Designing a nanobody against a LytTR domain

A loop tyrosine, able both to offer an aromatic face and to make a hydrogen bond, marks this site on a LytTR family transcriptional regulator DNA-binding domain-containing protein from Limosilactobacillus. All structures and binding outcomes here are computer predictions, not measurements.

The target: MNVNFSNILYISTTKFPHKLKIVTSNGQGEFSGDIKTIEQNYPLFFKASQSSLINLQNVETINTKKRLIKFSNNDYLKYSRSRSKELNNLYKSSQ

The starting nanobody: QVQLQESGGGLVQAGGSLRLSCAASGSTLSSYLMGWYRQAPGKQRELVAHSNSNGPTVYADSVKGRFTISRDNAKNTVYLQMNSLKPEDTAVYYCNAISDDLFDDNDHYWGQGTQVTVSS

The predicted pose of the binder on its target:
């Protein structure tokens, strides 16, 4: 699978073990993998929760009260409380 | 295929500074996400810093505020400025390039490494 980084919005777990969902600006797909392995090999992603990696370049807004990330395709992901400070710092610096 | 060559390592006293360079050839750095890793004796290779073209730079917690990654696209070179060095920073430092077309079988490229030794 070959996906340009700038097109990736997020990668998340699915209902099936070891199967990940990847969402891009052009569509979505599924592939075999684990969040931990992807995080280790691709430090360019931000780990928003145990179940998700995001591309900060493609975050449209962040709702800090609900801990929701909105992407350019109008999808939403919830981020964990422990990630709030780092996410907000990194997002503000990328603006 | 990009080729990477590190330089600038050496012996330095604790509290000192070094600047590592990673010269790229065979391709331009503009197509790559560049970073630095290190491996101390008996330990696994660990991330030090990684940058992308339009996103925030990532630093290991152990080097935040002391190390700075930068690039000079005209010289096709990536740098790691290392300040306030500690004996714990002693390692072989590796330059890494990740193709921005991810999840290919060969989307990671490595240099040969440069030794950094910090004496107390």
């Amino acid at each position: 699978m070959n996906v340009n980084f700038s097109n990736i919005l997020y990668i998340s777990t699915t209902k099936f073990p070891h199967k990940l969902k990847i969402v891009t600006s052009n569509g979505q797909g599924e592939f075999s993998g684990d969040i931990k392995t992807i995080e280790q090999n691709y430090p360019l992603f931000f780990k928003a929760s145990q179940s998700s990696l995001i591309n900060l370049q493609n975050v449209e807004t962040i709702n800090t009260k609900k801990r929701l990330i909105k992407f350019s395709n109008n999808d939403y992901l919830k981020y964990s409380r422990s990630r709030s400070k780092e996410l907000n710092n990194l997002y503000k610096s990328s603006q | 295929q990009v080729q990477l060559q590190e330089s600038g390592g050496g012996l330095v006293q604790a509290g000192g500074s070094l600047r590592l360079s990673c010269a790229a050839s065979g391709s331009t750095l503009s197509s790559y996400l560049m970073g630095w890793y290190r491996q101390a004796p008996g330990k696994q290779r660990e991330l030090v810093a990684h940058s992308n073209s339009n996103g925030p730079t990532v630093y290991a917690d152990s080097v935040k505020g002391r190390f700075t990654i930068s690039r000079d696209n005209a010289k096709n070179t990536v740098y790691l400025q290392m300040n306030s060095l500690k004996p714990e920073d002693t390692a072989v430092y590796y330059c890494n390039a990740i193709s921005d077309d991810l999840f290919d079988d060969n989307d990671h490229y490595w240099g040969q490494g440069t030794q950094v030794t910090v004496s107390s």

Numbering runs sequentially along each chain, not by an antibody scheme. Mutations are always in the nanobody, and each variant is built on the baseline, the best design so far.

1. Phenylalanine goes in place of Leu33 in CDR1, which touches target Phe5 and Leu44, and tryptophan in place of Asp107 in CDR3, which hydrogen-bonds to that target tyrosine, Tyr42. Is binding predicted to be tighter? No, far weaker. No reliable pose emerges; tryptophan may crowd Tyr42, but the mutations cannot be judged separately.

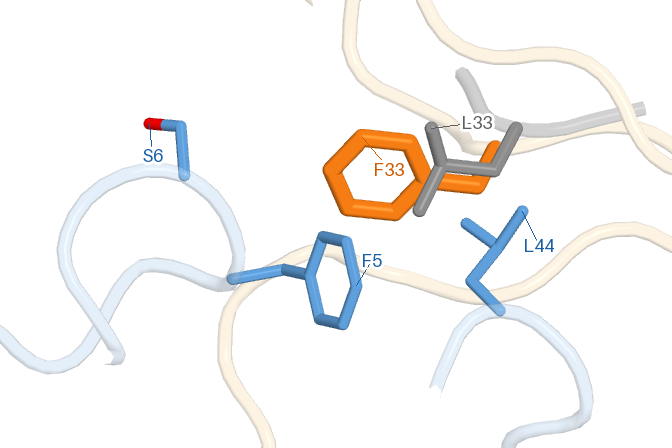
Phenylalanine in place of Leu33 near target Phe5 and Leu44, with the old side chain gray, the new orange and target residues blue. Dashes in these pictures mark polar contacts in a single prediction; the text follows the consensus of the predictions, so the two can differ.

2. Histidine replaces CDR2's Gly55, which grazes target Gln57, and glutamate replaces CDR3's Phe103, nestled among target Val3, Ile22, Ile38, Tyr42 and Phe45. Does this favor or disfavor predicted binding? It strongly disfavors it. The complex is left uncertain, plausibly because burying a charge in an oily pocket is costly, though histidine may contribute.

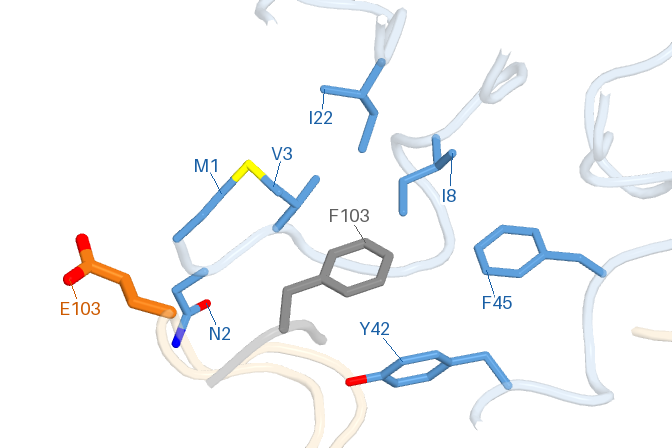
Glutamate in place of Phe103, overlaid on the earlier pose, with target Val3, Ile22, Tyr42 and Phe45.

3. Within CDR3, glutamine replaces Asp101, which touches target Asn2 and hydrogen-bonds to Asn4, and glutamate replaces Asp105, which has no lasting contact. Would discarding this variant mean missing a better predicted binder? Yes, and it becomes the baseline. Gln101 rests against Asn4, while Glu105 stays free. Nanobody Asp104 gains a backbone hydrogen bond to target Met1, so the loop may sit better, through either mutation.

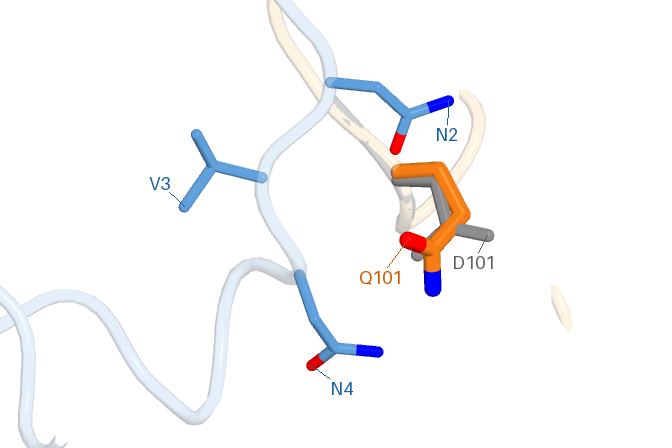
Glutamine in place of Asp101, with target Asn2, Val3 and Asn4.

4. Aspartate replaces CDR2's Asn54, initially against target Gln57, and tyrosine replaces CDR3's Leu102, which bonds to the backbone of target Val3 and touches Phe5, Tyr42 and Phe45. Is the predicted effect beneficial, detrimental or neutral? Severely detrimental. Without a dependable pose, an oversized ring at 102 and the new charge at 54 both remain suspects.

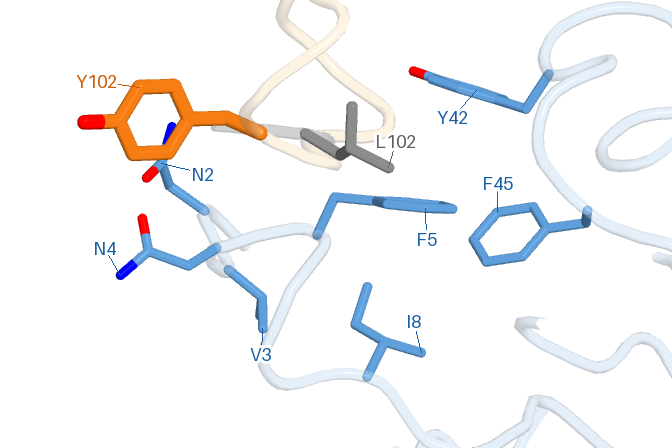
Tyrosine in place of Leu102, with target Val3, Phe5, Tyr42 and Phe45.

5. Take threonine in place of Gln101, beside target Asn4, and lysine in place of Leu102, among the target's aromatic rings. Should this variant bind more tightly? No, less tightly, the prediction says. Thr101 takes over the backbone bond to target Val3, while Lys102 only skims the surface. Its charge probably suits that nonpolar patch poorly, although threonine could share the blame.

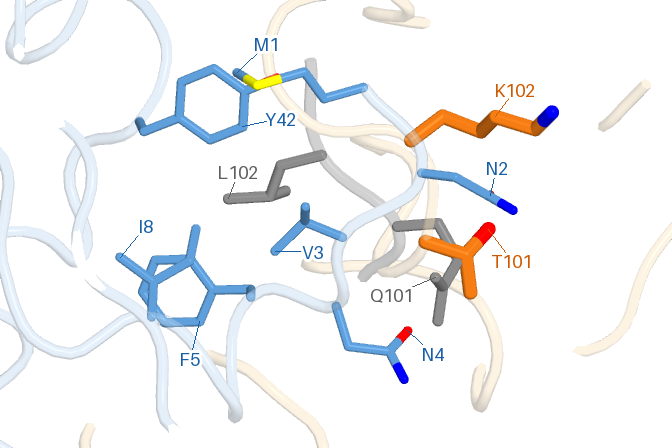
Lysine in place of Leu102 and threonine in place of Gln101, with target Val3, Asn4, Phe5 and Tyr42.

6. Serine alone goes in place of Asp107, which leans on and hydrogen-bonds to target Tyr42. Does that help or hinder predicted binding? It hinders it. Ser107 keeps the hydrogen bond, but both it and nanobody His108 lose their packing against Tyr42. A charged carboxylate may be a better partner for tyrosine than a short, neutral hydroxyl.

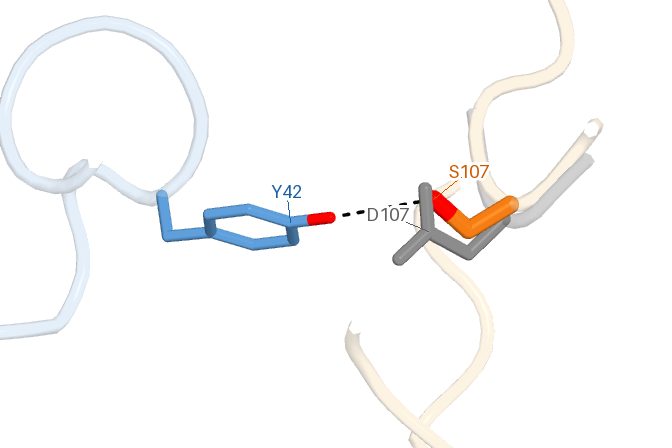
Serine in place of Asp107, with target Tyr42.

7. Asparagine replaces Ile98, a CDR3 residue lying against target Tyr42. Would skipping it cost us a better predicted binder? No, this one is far worse. Asn98 touches target Tyr42 and Leu44 and bonds to the Asn41 backbone, but nanobody Leu47 and His50 lose target Pro43. A new hydrogen bond apparently cannot repay the loss of nonpolar packing.

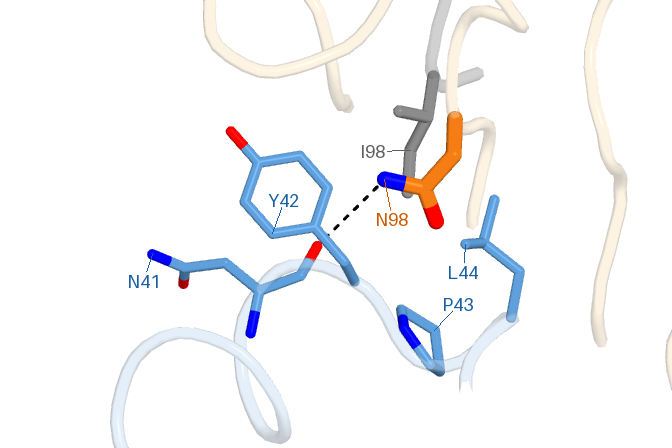
Asparagine in place of Ile98, with target Asn41, Tyr42, Pro43 and Leu44.

8. Serine replaces His50 in CDR2, which covers target Pro43 and Leu44. Would you expect a benefit, a detriment or neither? The prediction is a detriment. Ser50 reaches only Pro43, suggesting it is too small to cover this loop as the ring does.

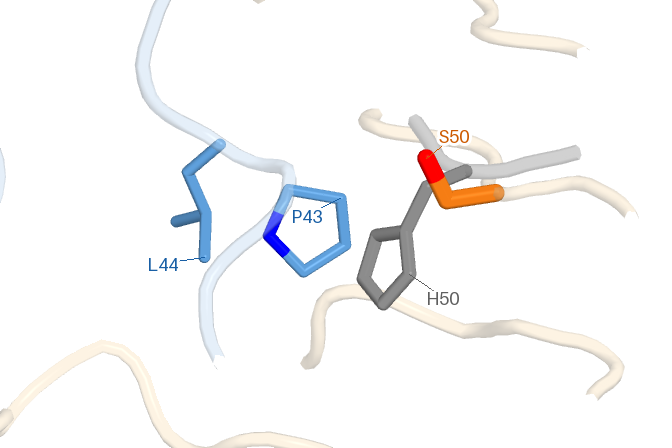
Serine in place of His50, with target Pro43 and Leu44.

9. Asparagine replaces CDR3's Asp100, whose backbone hydrogen-bonds to that of target Phe5. Does modelled binding tighten? No, it is about the same, and the baseline stays. The bond persists, presumably because it does not involve the side chain.

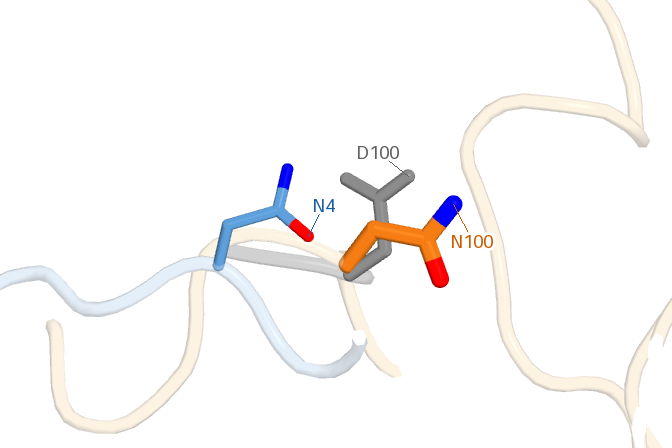
Asparagine in place of Asp100, with target Asn4.

10. Tyrosine replaces Leu33, against target Phe5 and Leu44, and lysine replaces CDR2's Pro56, against target Leu56 and Leu90. Is predicted binding favored or disfavored? Neither, so the baseline stands. Tyr33 keeps leucine's partners, Lys56 bonds to the backbone of target Gln95, and target Pro43 exchanges nanobody neighbors. Gains and losses may cancel.

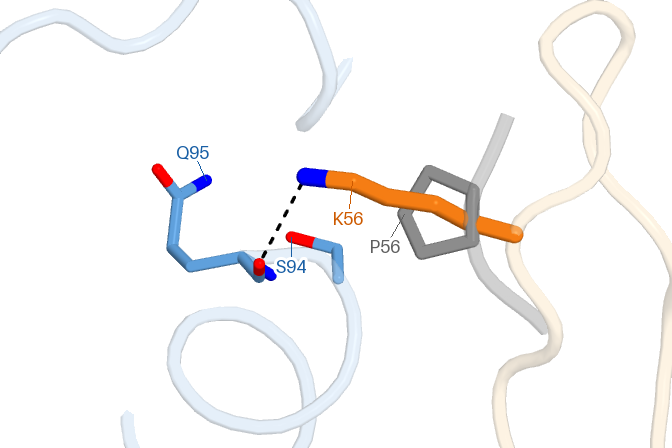
Lysine in place of Pro56, with the old binder overlaid on the new pose, near target Ser94 and Gln95.

11. Threonine replaces CDR2's Asn52, which touches target Leu44 and hydrogen-bonds to Gln57, and serine replaces Asp100, backbone partner of target Phe5. Would passing this over forfeit a predicted improvement? No, it performs about the same and is left behind. Thr52 meets Phe5 instead, and Ser100 keeps the backbone bond, again suggesting that its side chain matters little.

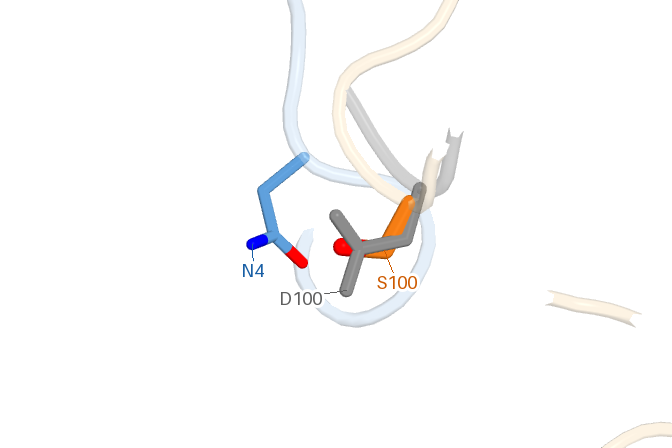
Serine in place of Asp100, with target Asn4.

12. Try asparagine in place of His50, over target Pro43 and Leu44, with methionine in place of Asp107, bonded to target Tyr42. Is the predicted effect good, bad or neutral? Very bad. No trustworthy pose remains. Losing either the ring or the carboxylate has already hurt, so both losses may count here.

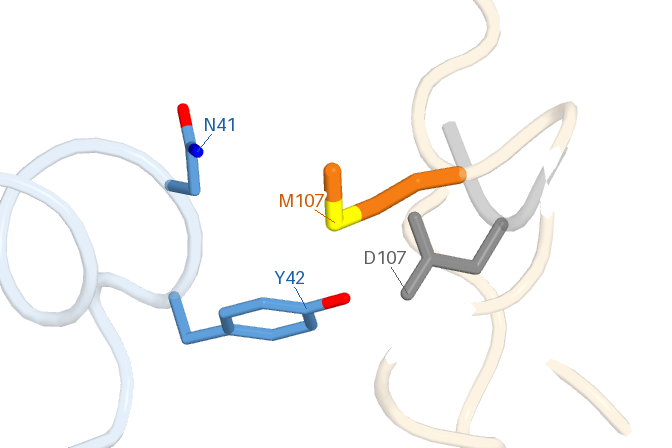
Methionine in place of Asp107, with target Asn41 and Tyr42.

13. Isoleucine replaces Leu102, which touches target Phe5, Tyr42 and Phe45 and bonds to the Val3 backbone. Is the modelled grip tighter? Yes, and this becomes the baseline. Ile102 keeps those contacts and adds target Ile8, while nanobody Phe103 and Asp104 gain hydrogen bonds to target Met1 and Asn2. Branching nearer the backbone probably improves the fit and steadies the extended loop.

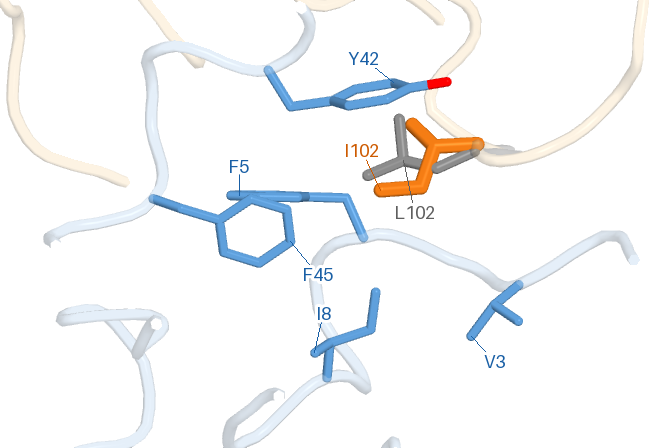
Isoleucine in place of Leu102, with target Val3, Phe5, Ile8, Tyr42 and Phe45.

14. In CDR1, aspartate replaces Tyr32, which has no stable contact, and tyrosine replaces Leu33, against target Phe5 and Leu44. Does the pair favor or disfavor computed binding? It favors it, giving a new baseline. Tyr33 retains its packing and hydrogen-bonds to target Gln57, while nanobody Tyr37 and Asn52 bond to the backbone of target Gln40 and Pro43. Asp32 makes no steady contact, but since Tyr33 brought no gain alongside Lys56, tyrosine cannot take sole credit.

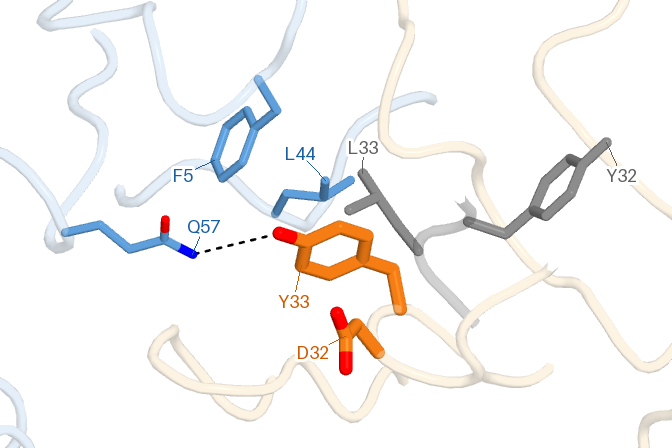
Tyrosine in place of Leu33 and aspartate in place of Tyr32, with target Phe5, Leu44 and Gln57.

15. Arginine replaces Asn52, now bonded to the backbone of target Pro43, and phenylalanine replaces Pro56, now against target Leu44. Would dropping this variant lose a better predicted binder? No, modelled binding declines. Arg52 bonds to the Leu44 backbone and Phe56 meets target Ser94, but nanobody Tyr33 and Asn54 lose target Gln57. The added bulk may displace them.

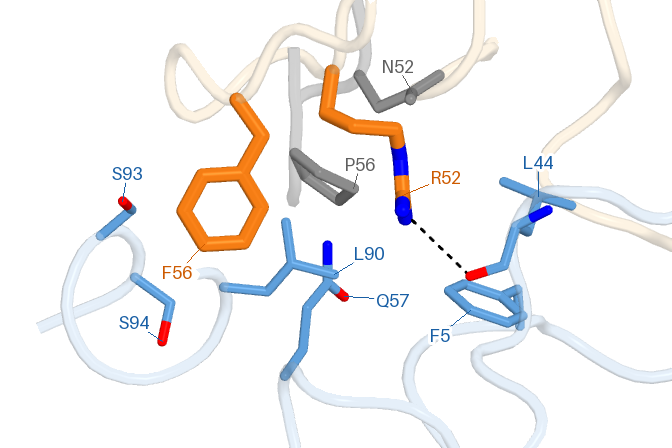
Phenylalanine in place of Pro56 and arginine in place of Asn52, with the old binder overlaid on the new pose, near target Leu44, Gln57 and Ser94.

16. Lysine replaces Pro56, against target Leu44, and valine replaces CDR3's Asp104, against target Asn2. Is that predicted to be beneficial, detrimental or neutral? Heavily detrimental. The pose shifts, Lys56 finds no lasting partner, and nanobody Tyr33 and Tyr37 lose their hydrogen bonds, though Val104 still touches Asn2. Lys56 was tolerated earlier, so valine or the changed surroundings may be responsible.

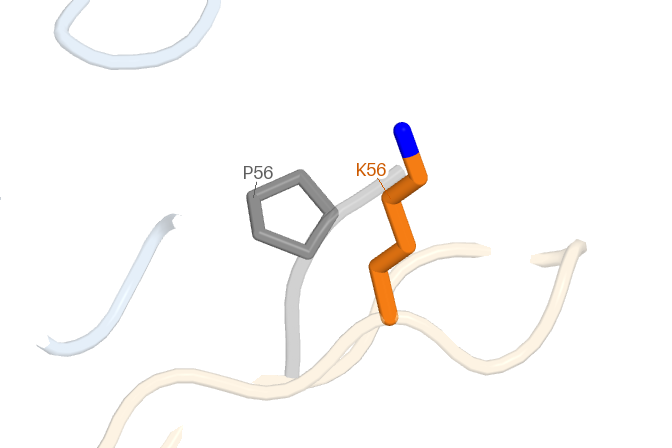
Lysine in place of Pro56, with the old binder overlaid on the new pose and no target residue near enough to draw.

17. Valine replaces Asp104, beside target Asn2, and serine replaces Asp107, bonded to target Tyr42. Is tighter binding predicted? No, weaker. Both keep their partners, although nanobody Gln101 loses target Asn4. The contacts explain little, but the result agrees with serine's earlier cost at 107.

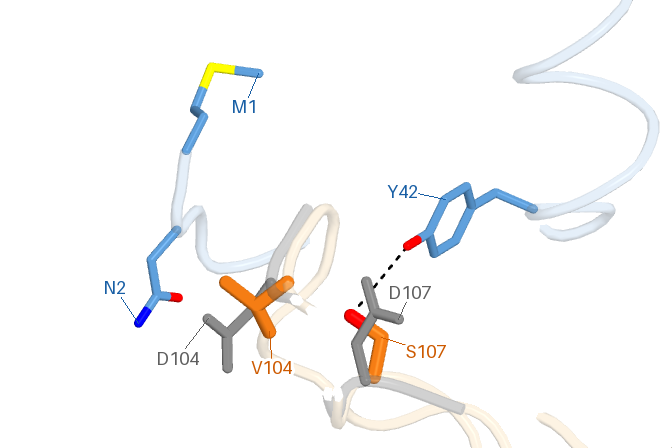
Serine in place of Asp107 and valine in place of Asp104, with target Met1, Asn2 and Tyr42.

The best design is variant 14, carrying Asp32, Tyr33, Gln101, Ile102 and Glu105. It has a confidently modelled interface and is predicted to bind far better than the start.

Its sequence: QVQLQESGGGLVQAGGSLRLSCAASGSTLSSDYMGWYRQAPGKQRELVAHSNSNGPTVYADSVKGRFTISRDNAKNTVYLQMNSLKPEDTAVYYCNAISDQIFDENDHYWGQGTQVTVSS

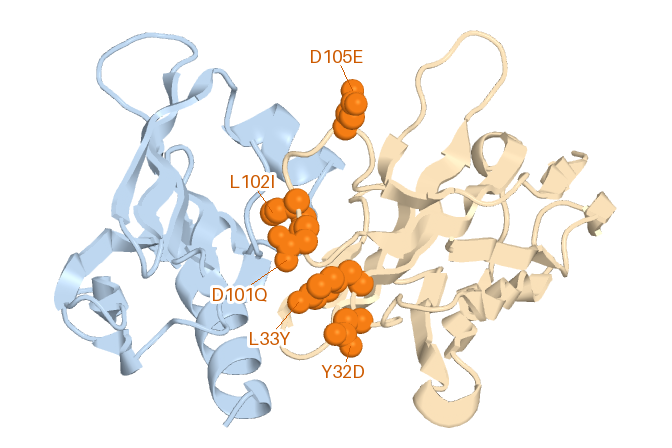
The final complex, with the target pale blue, the nanobody pale orange and mutated side chains as orange spheres.

For this target, the predictions favor a nonpolar CDR3 core around target Tyr42: isoleucine at nanobody positions 98 and 102, and phenylalanine at 103 reaching target Ile22, Ile38 and Phe45. They favor aspartate at 107 to hydrogen-bond to Tyr42, and histidine at 50 over target Pro43. Backbone bonds from positions 100 and 102 hold the target's N-terminal stretch, with small polar side chains interchangeable at 100. Tyrosine at 33, accompanied by Asp32, combines packing with a bond to target Gln57.

The predictions argue against asparagine at 98 and serine at 50 or 107. On weaker evidence from paired mutations, they also discourage charge at 102 or 103, bulk at 102 or 107, enlarging 52 and 56 together, and valine at 104.